Scientist: The target is a DsrE family protein from Nitrososphaerota: MTEKYAIVSLTDPSDHPRIYHTFLYLYDLKENGVDAELFLDGASAKIIDELEKNPNDIIIPLYDKAVRDGLIKQACGFCANAFKVKDKILETKIQMTAEDGHIELVSSLKMGIEL

The starting nanobody, numbered sequentially, is: EVQLVESGGGLVQPGGSLRLSCAASGRTFSDYRMAWFRQAPGQEREFVAGISLRGSRILYADSVRGRFTNSRDNSKNTLYLQMNSLRAEDTAVYYCAALEGYVPHIKEDDSEYDYWGQGTLVTVSS

Backbone model:
């Protein structure tokens, strides 16, 4: 049985240092054998808006890699709808909860525990 | 590696229409932002139109806005350029280009694009 860790990002993505370190720590954990996944909740659902404003941002290569690697497990659909970024998230392959749904953290963590 | 093949070019009279296709093979087409560029003899290659991964964002060069329609069908791995009201200045070799990434921002600089087709010639002549 492998322990599974969730990184839940709630910060506004305009805080570039916090968002940058979120991806750095996600990969630091992953590269050290920790099964960690990122969840985009609250204002963090707006990450694509922020990256579009700064198309040469150093975060973009890390973000693209995390999407490609399936490490961004879920975005909050309720939050994405409230912030009007649903269509932008649908442009990616990031899974998103329903418009009236929130991050499914408990269900996601249970999938990492075998019976 | 994605491979891109354009088709649909040809000779057409001013005011006429053509539809260009760009067939993609290899890697997952939906992971790529796509664009059309064109190059007339003796000119620099110029941006014509770009489209995001799922088509929610489309950008046109001013010279073609309102006349050209850029679209994609991810189920058929194909990019399209519908060209209407063609003019002599639209005469060029048209290229499709691909850029991997998961931000729907459309890049207009040809140096940003990683994969290119061989081009299809469009001639608008009276």
């Amino acid at each position: 049985m492998t322990e599974k860790y969730a990184i839940v990002s709630l910060t506004d993505p305009s805080d570039h240092p916090r968002i940058y370190h979120t991806f750095l720590y996600l990969y630091d954990l992953k590269e050290n054998g920790v099964d960690a996944e990122l969840f985009l909740d609250g204002a963090s659902a707006k990450i694509i808006d922020e990256l579009e404003k700064n198309p040469n941002d150093i975060i973009i290569p890390l973000y693209d890699k995390a999407v490609r690697d399936g490490l961004i497990k879920q975005a909050c659909g309720f939050c994405a709808n409230a912030f009007k970024v649903k269509d932008k998230i649908l442009e990616t392959k990031i899974q998103m909860t329903a418009e009236d749904g929130h991050i499914e953290l408990v269900s996601s963590l249970k999938m990492g525990i075998e019976l | 590696e994605v491979q891109l093949v354009e088709s649909g070019g040809g000779l057409v009279q001013p005011g006429g229409s053509l539809r260009l296709s760009c067939a993609a093979s290899g890697r997952t087409f939906s992971d790529y932002r796509m664009a059309w560029f064109r190059q007339a003899p003796g000119q620099e290659r110029e941006f014509v139109a770009g489209i995001s991964l799922r088509g929610s964002r489309i950008l046109y060069a001013d010279s073609v806005r309102g006349r050209f329609t850029n679209s994609r069908d991810n189920s058929k791995n194909t990019l399209y350029l519908q060209m209407n009201s063609l003019r002599a200045e639209d005469t060029a070799v048209y290229y499709c280009a691909a850029l991997e990434g998961y931000v729907p921002h459309i890049k207009e600089d040809d140096s940003e694009y990683d994969y290119w087709g061989q081009g299809t010639l469009v001639t608008v002549s009276s």

Colleague: All structures and outcomes here are model predictions, not experimental results.

Scientist: Would the binder mutations S52E, G55N and V103L hurt its grip on the target?

Colleague: Yes, predicted binding weakens sharply. In CDR2, binder S52 and the G55 backbone hydrogen-bond to target E91, while V103 in CDR3 packs against target L51, E52 and Y63. The variant has no reliable pose, but a glutamate beside E91 could repel it.

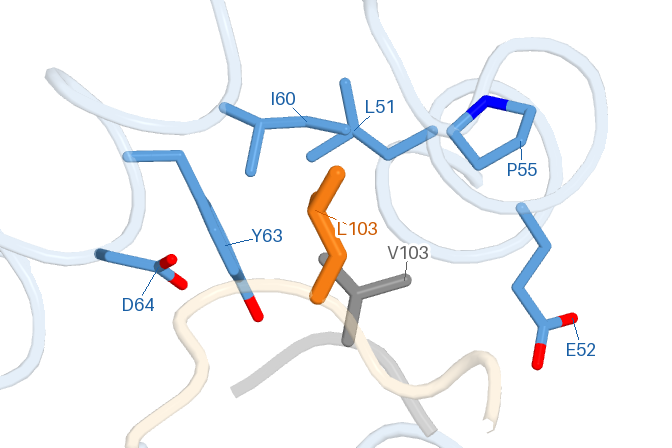
V103L overlaid on the parent's pose near target L51, E52 and Y63, with old side chains gray, new ones orange and target residues blue. Each close-up shows one of several predicted models, with close polar atoms joined by dashes; the text goes by what most predictions agree on, which may be fewer bonds.

Scientist: Do S56G, G101F and Y102H improve affinity?

Colleague: No, predicted affinity drops. Binder S56 hydrogen-bonds to target E91, G101 grazes target D64, and Y102 lies against target Y63, D64, V67, R68 and K93. The new contacts are uncertain, though losing serine's hydroxyl and shrinking the ring could both cost something.

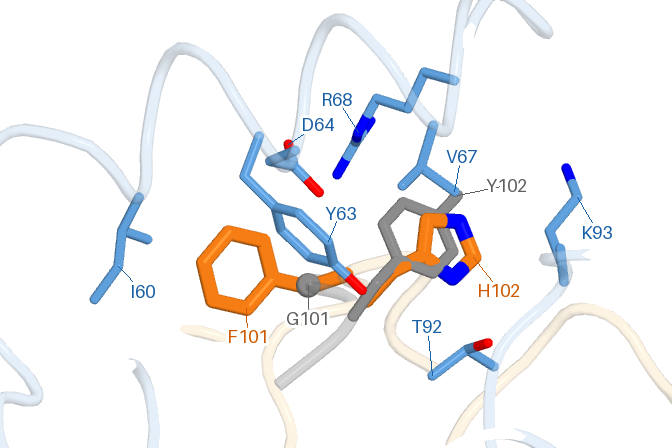
Y102H and G101F near target Y63, D64, V67 and R68.

Scientist: With R57D, V103L and H105F, does the binder hold on any differently?

Colleague: Yes, it is expected to lose some hold. Binder R57 forms a salt bridge with target E52, and H105 rests on target P55. Aspartate would turn that attraction into repulsion, but without a dependable pose this is conjecture.

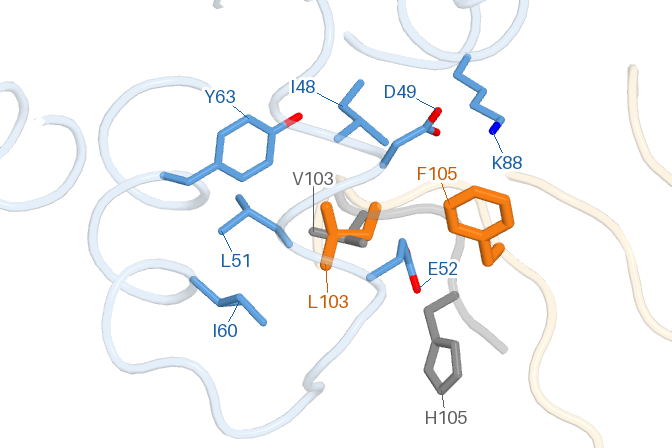
V103L and H105F near target L51, E52 and Y63.

Scientist: Is the S52N, S56K variant likely to gain or lose affinity?

Colleague: Likely to lose it, by prediction. Both binder serines hydrogen-bond to target E91. Lysine offers a complementary charge, yet the model cannot place this variant confidently. Perhaps short hydroxyl groups fit there better.

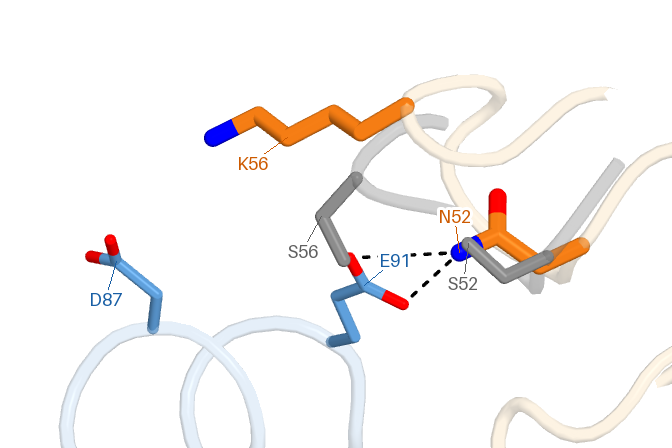
S56K and S52N near target D87 and E91.

Scientist: Do L53I, S56K and R57I improve complementarity at the interface?

Colleague: No, modelled binding worsens greatly, with no settled pose. Binder L53 reaches target E91 through its backbone, which isoleucine could also do. The other mutations remove a hydroxyl and a salt-bridging charge, making them plausible suspects.

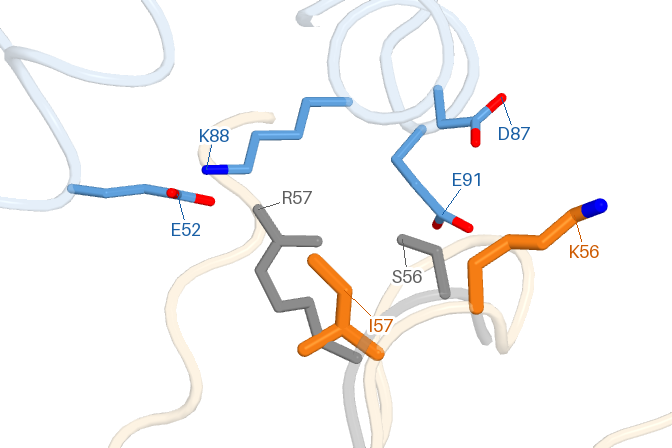
S56K and R57I near target E52, K88 and E91.

Scientist: Would R57D, H105F and E112D hurt the grip?

Colleague: Yes, predicted binding is much weaker. Binder E112, in CDR3, has no lasting target contact to lose. R57D again puts an acid near target E52, although the uncertain pose leaves the cause open.

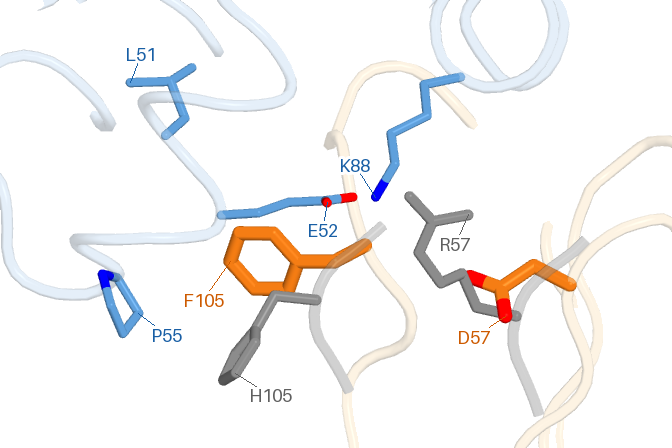
H105F and R57D near target E52, P55 and K88.

Scientist: Could you tell me whether R54Y, H105Y and K107W improve affinity?

Colleague: No, computed affinity falls steeply. Binder R54 lies against target E91 and bonds to it through the backbone, H105 meets target P55, and K107 skims target P55 and N56. No trustworthy pose emerges. Removing two positive charges may suit this acidic surface poorly.

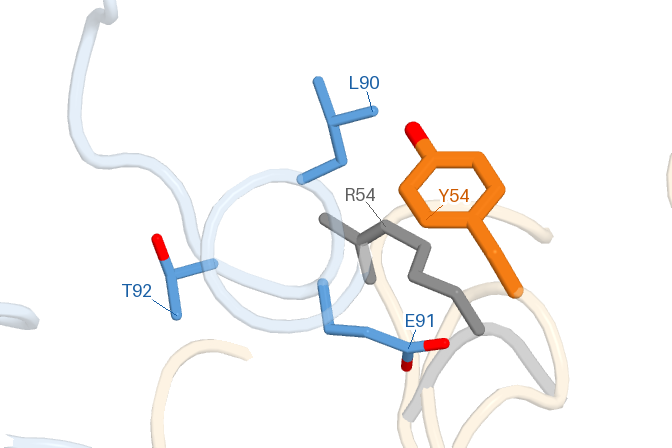
R54Y near target L90, E91 and T92.

Scientist: If we swap in L53Y and R57Y, does the hold change?

Colleague: Yes, the predicted hold is far weaker, and the placement is unclear. Two bulky rings might crowd the binder loop around target E91, and tyrosine cannot replace the salt bridge to target E52.

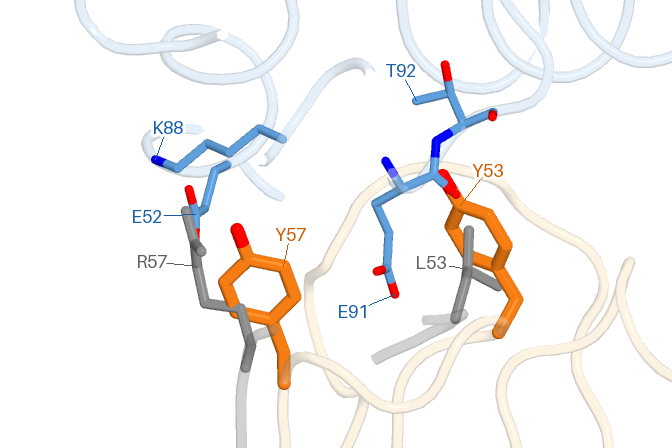
R57Y and L53Y near target E52, K88 and E91.

Scientist: Assess R57K, Y102E and P104H: a gain or a loss?

Colleague: A large predicted loss, without a credible pose. R57K keeps the charge, but Y102E trades a broadly packed ring for an acid near target D64. Binder P104, which sits against target I48, E52 and E91, becomes larger and more polar. Either change could be responsible.

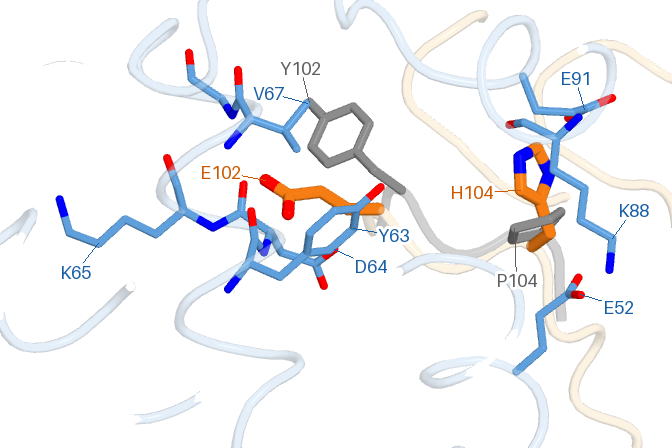
Y102E and P104H overlaid on the parent's pose near target E52, Y63, D64 and E91.

Scientist: Do S56D and E100Q make a better fit?

Colleague: No, modelled binding is far worse. Aspartate would face the like charge of target E91, while glutamine gives up binder E100's salt bridge to target R68. Both explanations are inferences, since the variant's pose is unresolved.

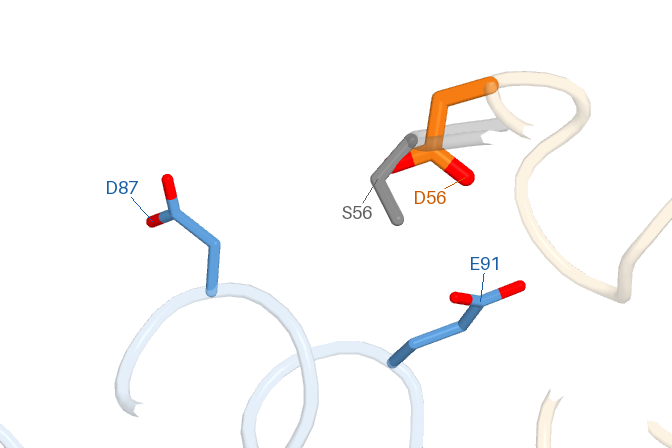
S56D near target D87 and E91.

Scientist: Would V103L and K107R hurt the grip?

Colleague: No, they are predicted to improve it, and this becomes the parent sequence. Binder L103 keeps valine's contacts and adds target I48 and I60, so its longer side chain seems to fill a hydrophobic patch between helices. R107 now rests on target P55. Binder P104 also reaches target K88, and H105 gains packing and a backbone hydrogen bond with target E52, although R57 loses its salt bridge.

The two mutations share the credit. V103L also appeared in two losing trials, so its companions evidently matter.

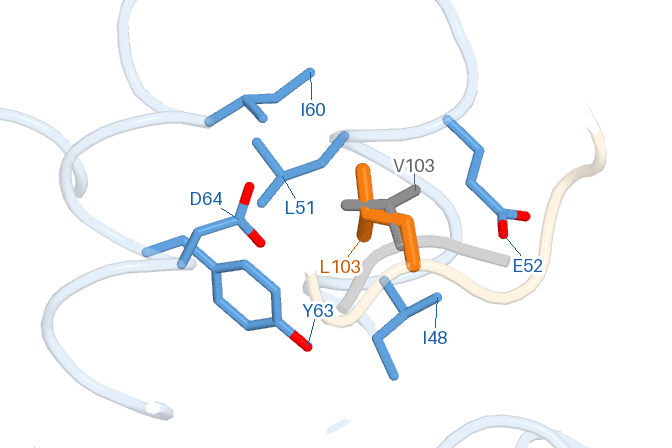
V103L near target I48, L51, I60 and Y63.

Scientist: Do R57K, P104V and H105F improve affinity over that parent sequence?

Colleague: No, predicted affinity drops a long way. Binder R57 now only brushes target K88 and E91, while P104 and H105 both lie against target E52. With no firm pose for the variant, the contacts don't explain the loss.

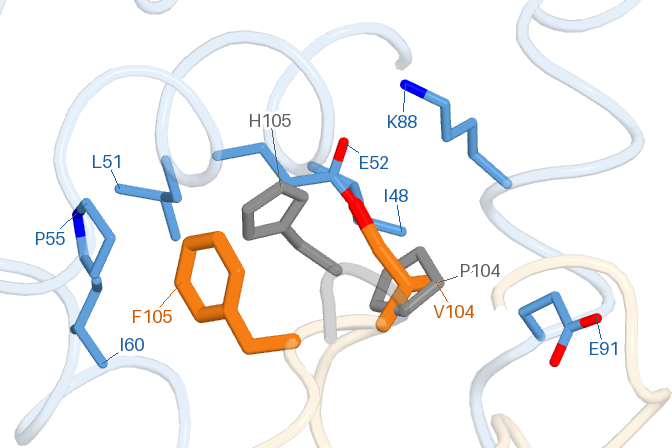
P104V and H105F near target I48, E52 and K88.

Scientist: Does the binder hold on differently with L103I and P104Q?

Colleague: Yes, its computed hold is much poorer. Binder I103 no longer reaches target I48. Q104 gains a backbone hydrogen bond to target E52 but stops packing on I48, E52 and K88. Binder H105 loses its own bond to E52, though it and R107 make new contacts with target P55. Those gains apparently cannot offset the lost packing.

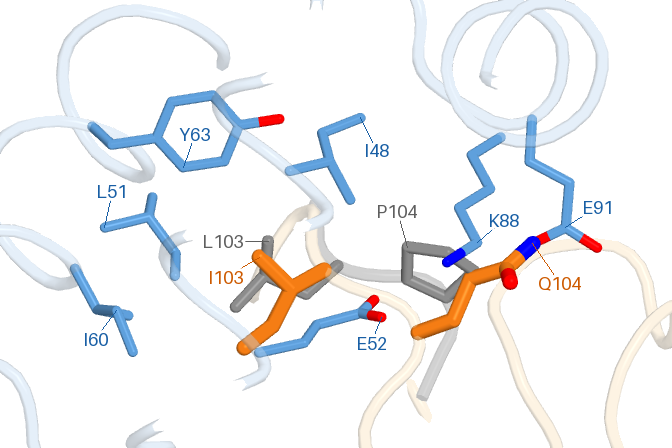
L103I and P104Q near target I48, L51, E52 and E91.

Scientist: Are S56G, Y102G and P104V likely to gain or lose affinity?

Colleague: The prediction is a loss. Binder G56 keeps only a backbone bond to target E91, and G102 only one to target Y63, giving up all of tyrosine's packing. V104 bonds through its backbone to target E52 and still touches K88 and E91. Binder D31 and L53 pick up contacts around target K93, but E100's salt bridge and R107's packing disappear. Stripping two well-used side chains is the likeliest cause.

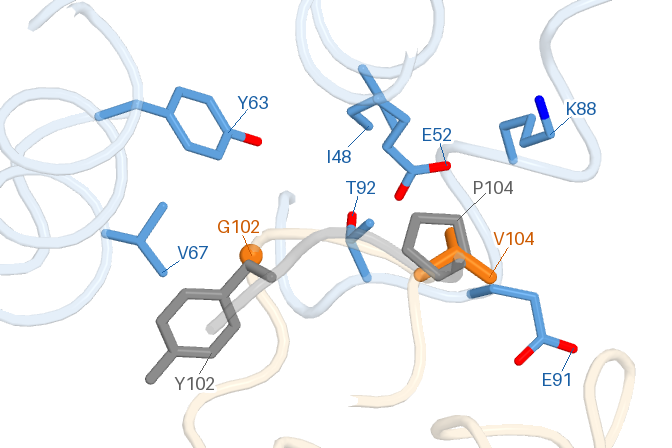
Y102G and P104V near target E52, Y63, V67 and E91.

Scientist: Do R27K, G55K and R57A improve complementarity?

Colleague: No, predicted binding worsens severely. Binder R27, in CDR1, sits near the like charge of target R68, and lysine keeps that charge. G55 and R57 touch the target only lightly. Glycine may allow a turn that CDR2 needs, but there is no convincing pose to check.

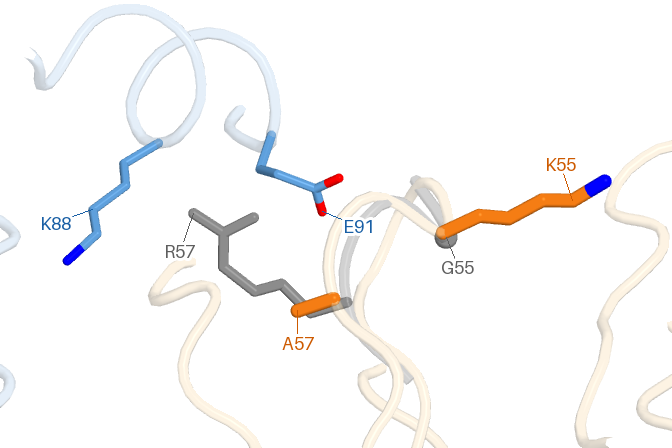
R57A and G55K near target K88 and E91.

Scientist: Would P104V, H105F and E112D hurt the grip?

Colleague: No, predicted binding improves greatly, making this the parent sequence. Unlike proline, valine has a backbone NH, and binder V104 now hydrogen-bonds to target E52. It still packs on target K88 and E91, though no longer on I48 or E52. F105 retains histidine's contacts with E52, and D112 has no lasting contact. Binder L53 gains target T92, while R54 loses a hydrogen bond to target L90.

These modest shifts don't explain so large a gain. P104V and H105F fared badly alongside R57K, so keeping R57, adding D112 or both may matter.

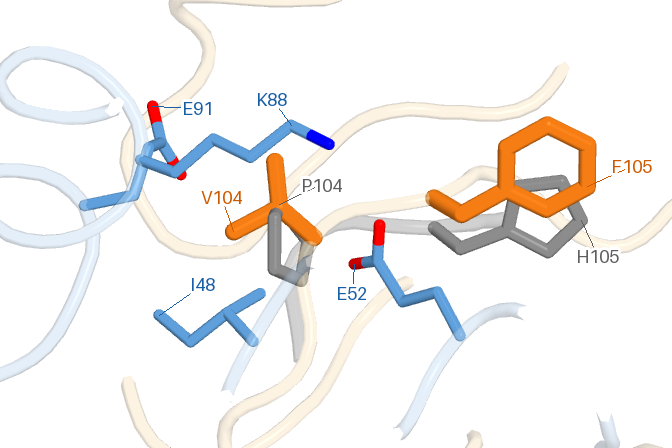
P104V and H105F near target I48, E52, K88 and E91.

Scientist: Which design is best overall?

Colleague: That one, carrying V103L, P104V, H105F, K107R and E112D. It is predicted to bind far better than the start, with moderate confidence in its interface.

Its sequence is: EVQLVESGGGLVQPGGSLRLSCAASGRTFSDYRMAWFRQAPGQEREFVAGISLRGSRILYADSVRGRFTNSRDNSKNTLYLQMNSLRAEDTAVYYCAALEGYLVFIREDDSDYDYWGQGTLVTVSS

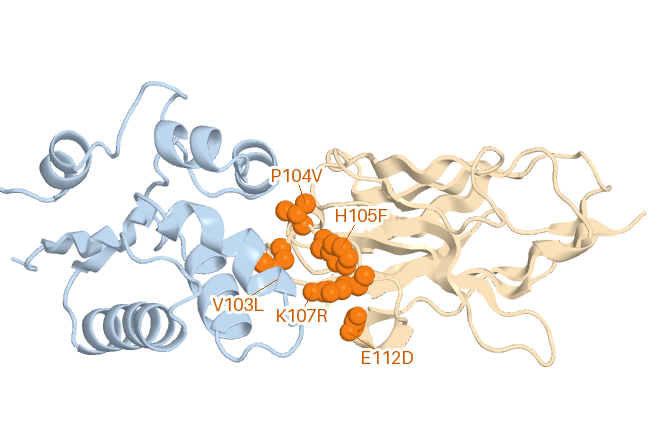
The final complex, with the target pale blue, the binder pale orange and side chains that differ from the start as orange spheres.

Scientist: What does this target want from a binder?

Colleague: The predictions favor a CDR2 that surrounds target E91 with serines at 52 and 56 and backbone bonds from 53 and 54. In CDR3, they favor an acid at 100 for target R68, tyrosine at 102 across target Y63 to R68, and leucine at 103 against target I48, L51 and I60. Binder V104 and F105 offer backbone bonds to target E52, and R107 covers target P55.

They argue against acids or bulky residues crowding target E91, shrinking binder Y102, and replacing binder R57, which lost in every combination tried. Since mutations always came in groups, these preferences describe combinations more securely than single residues.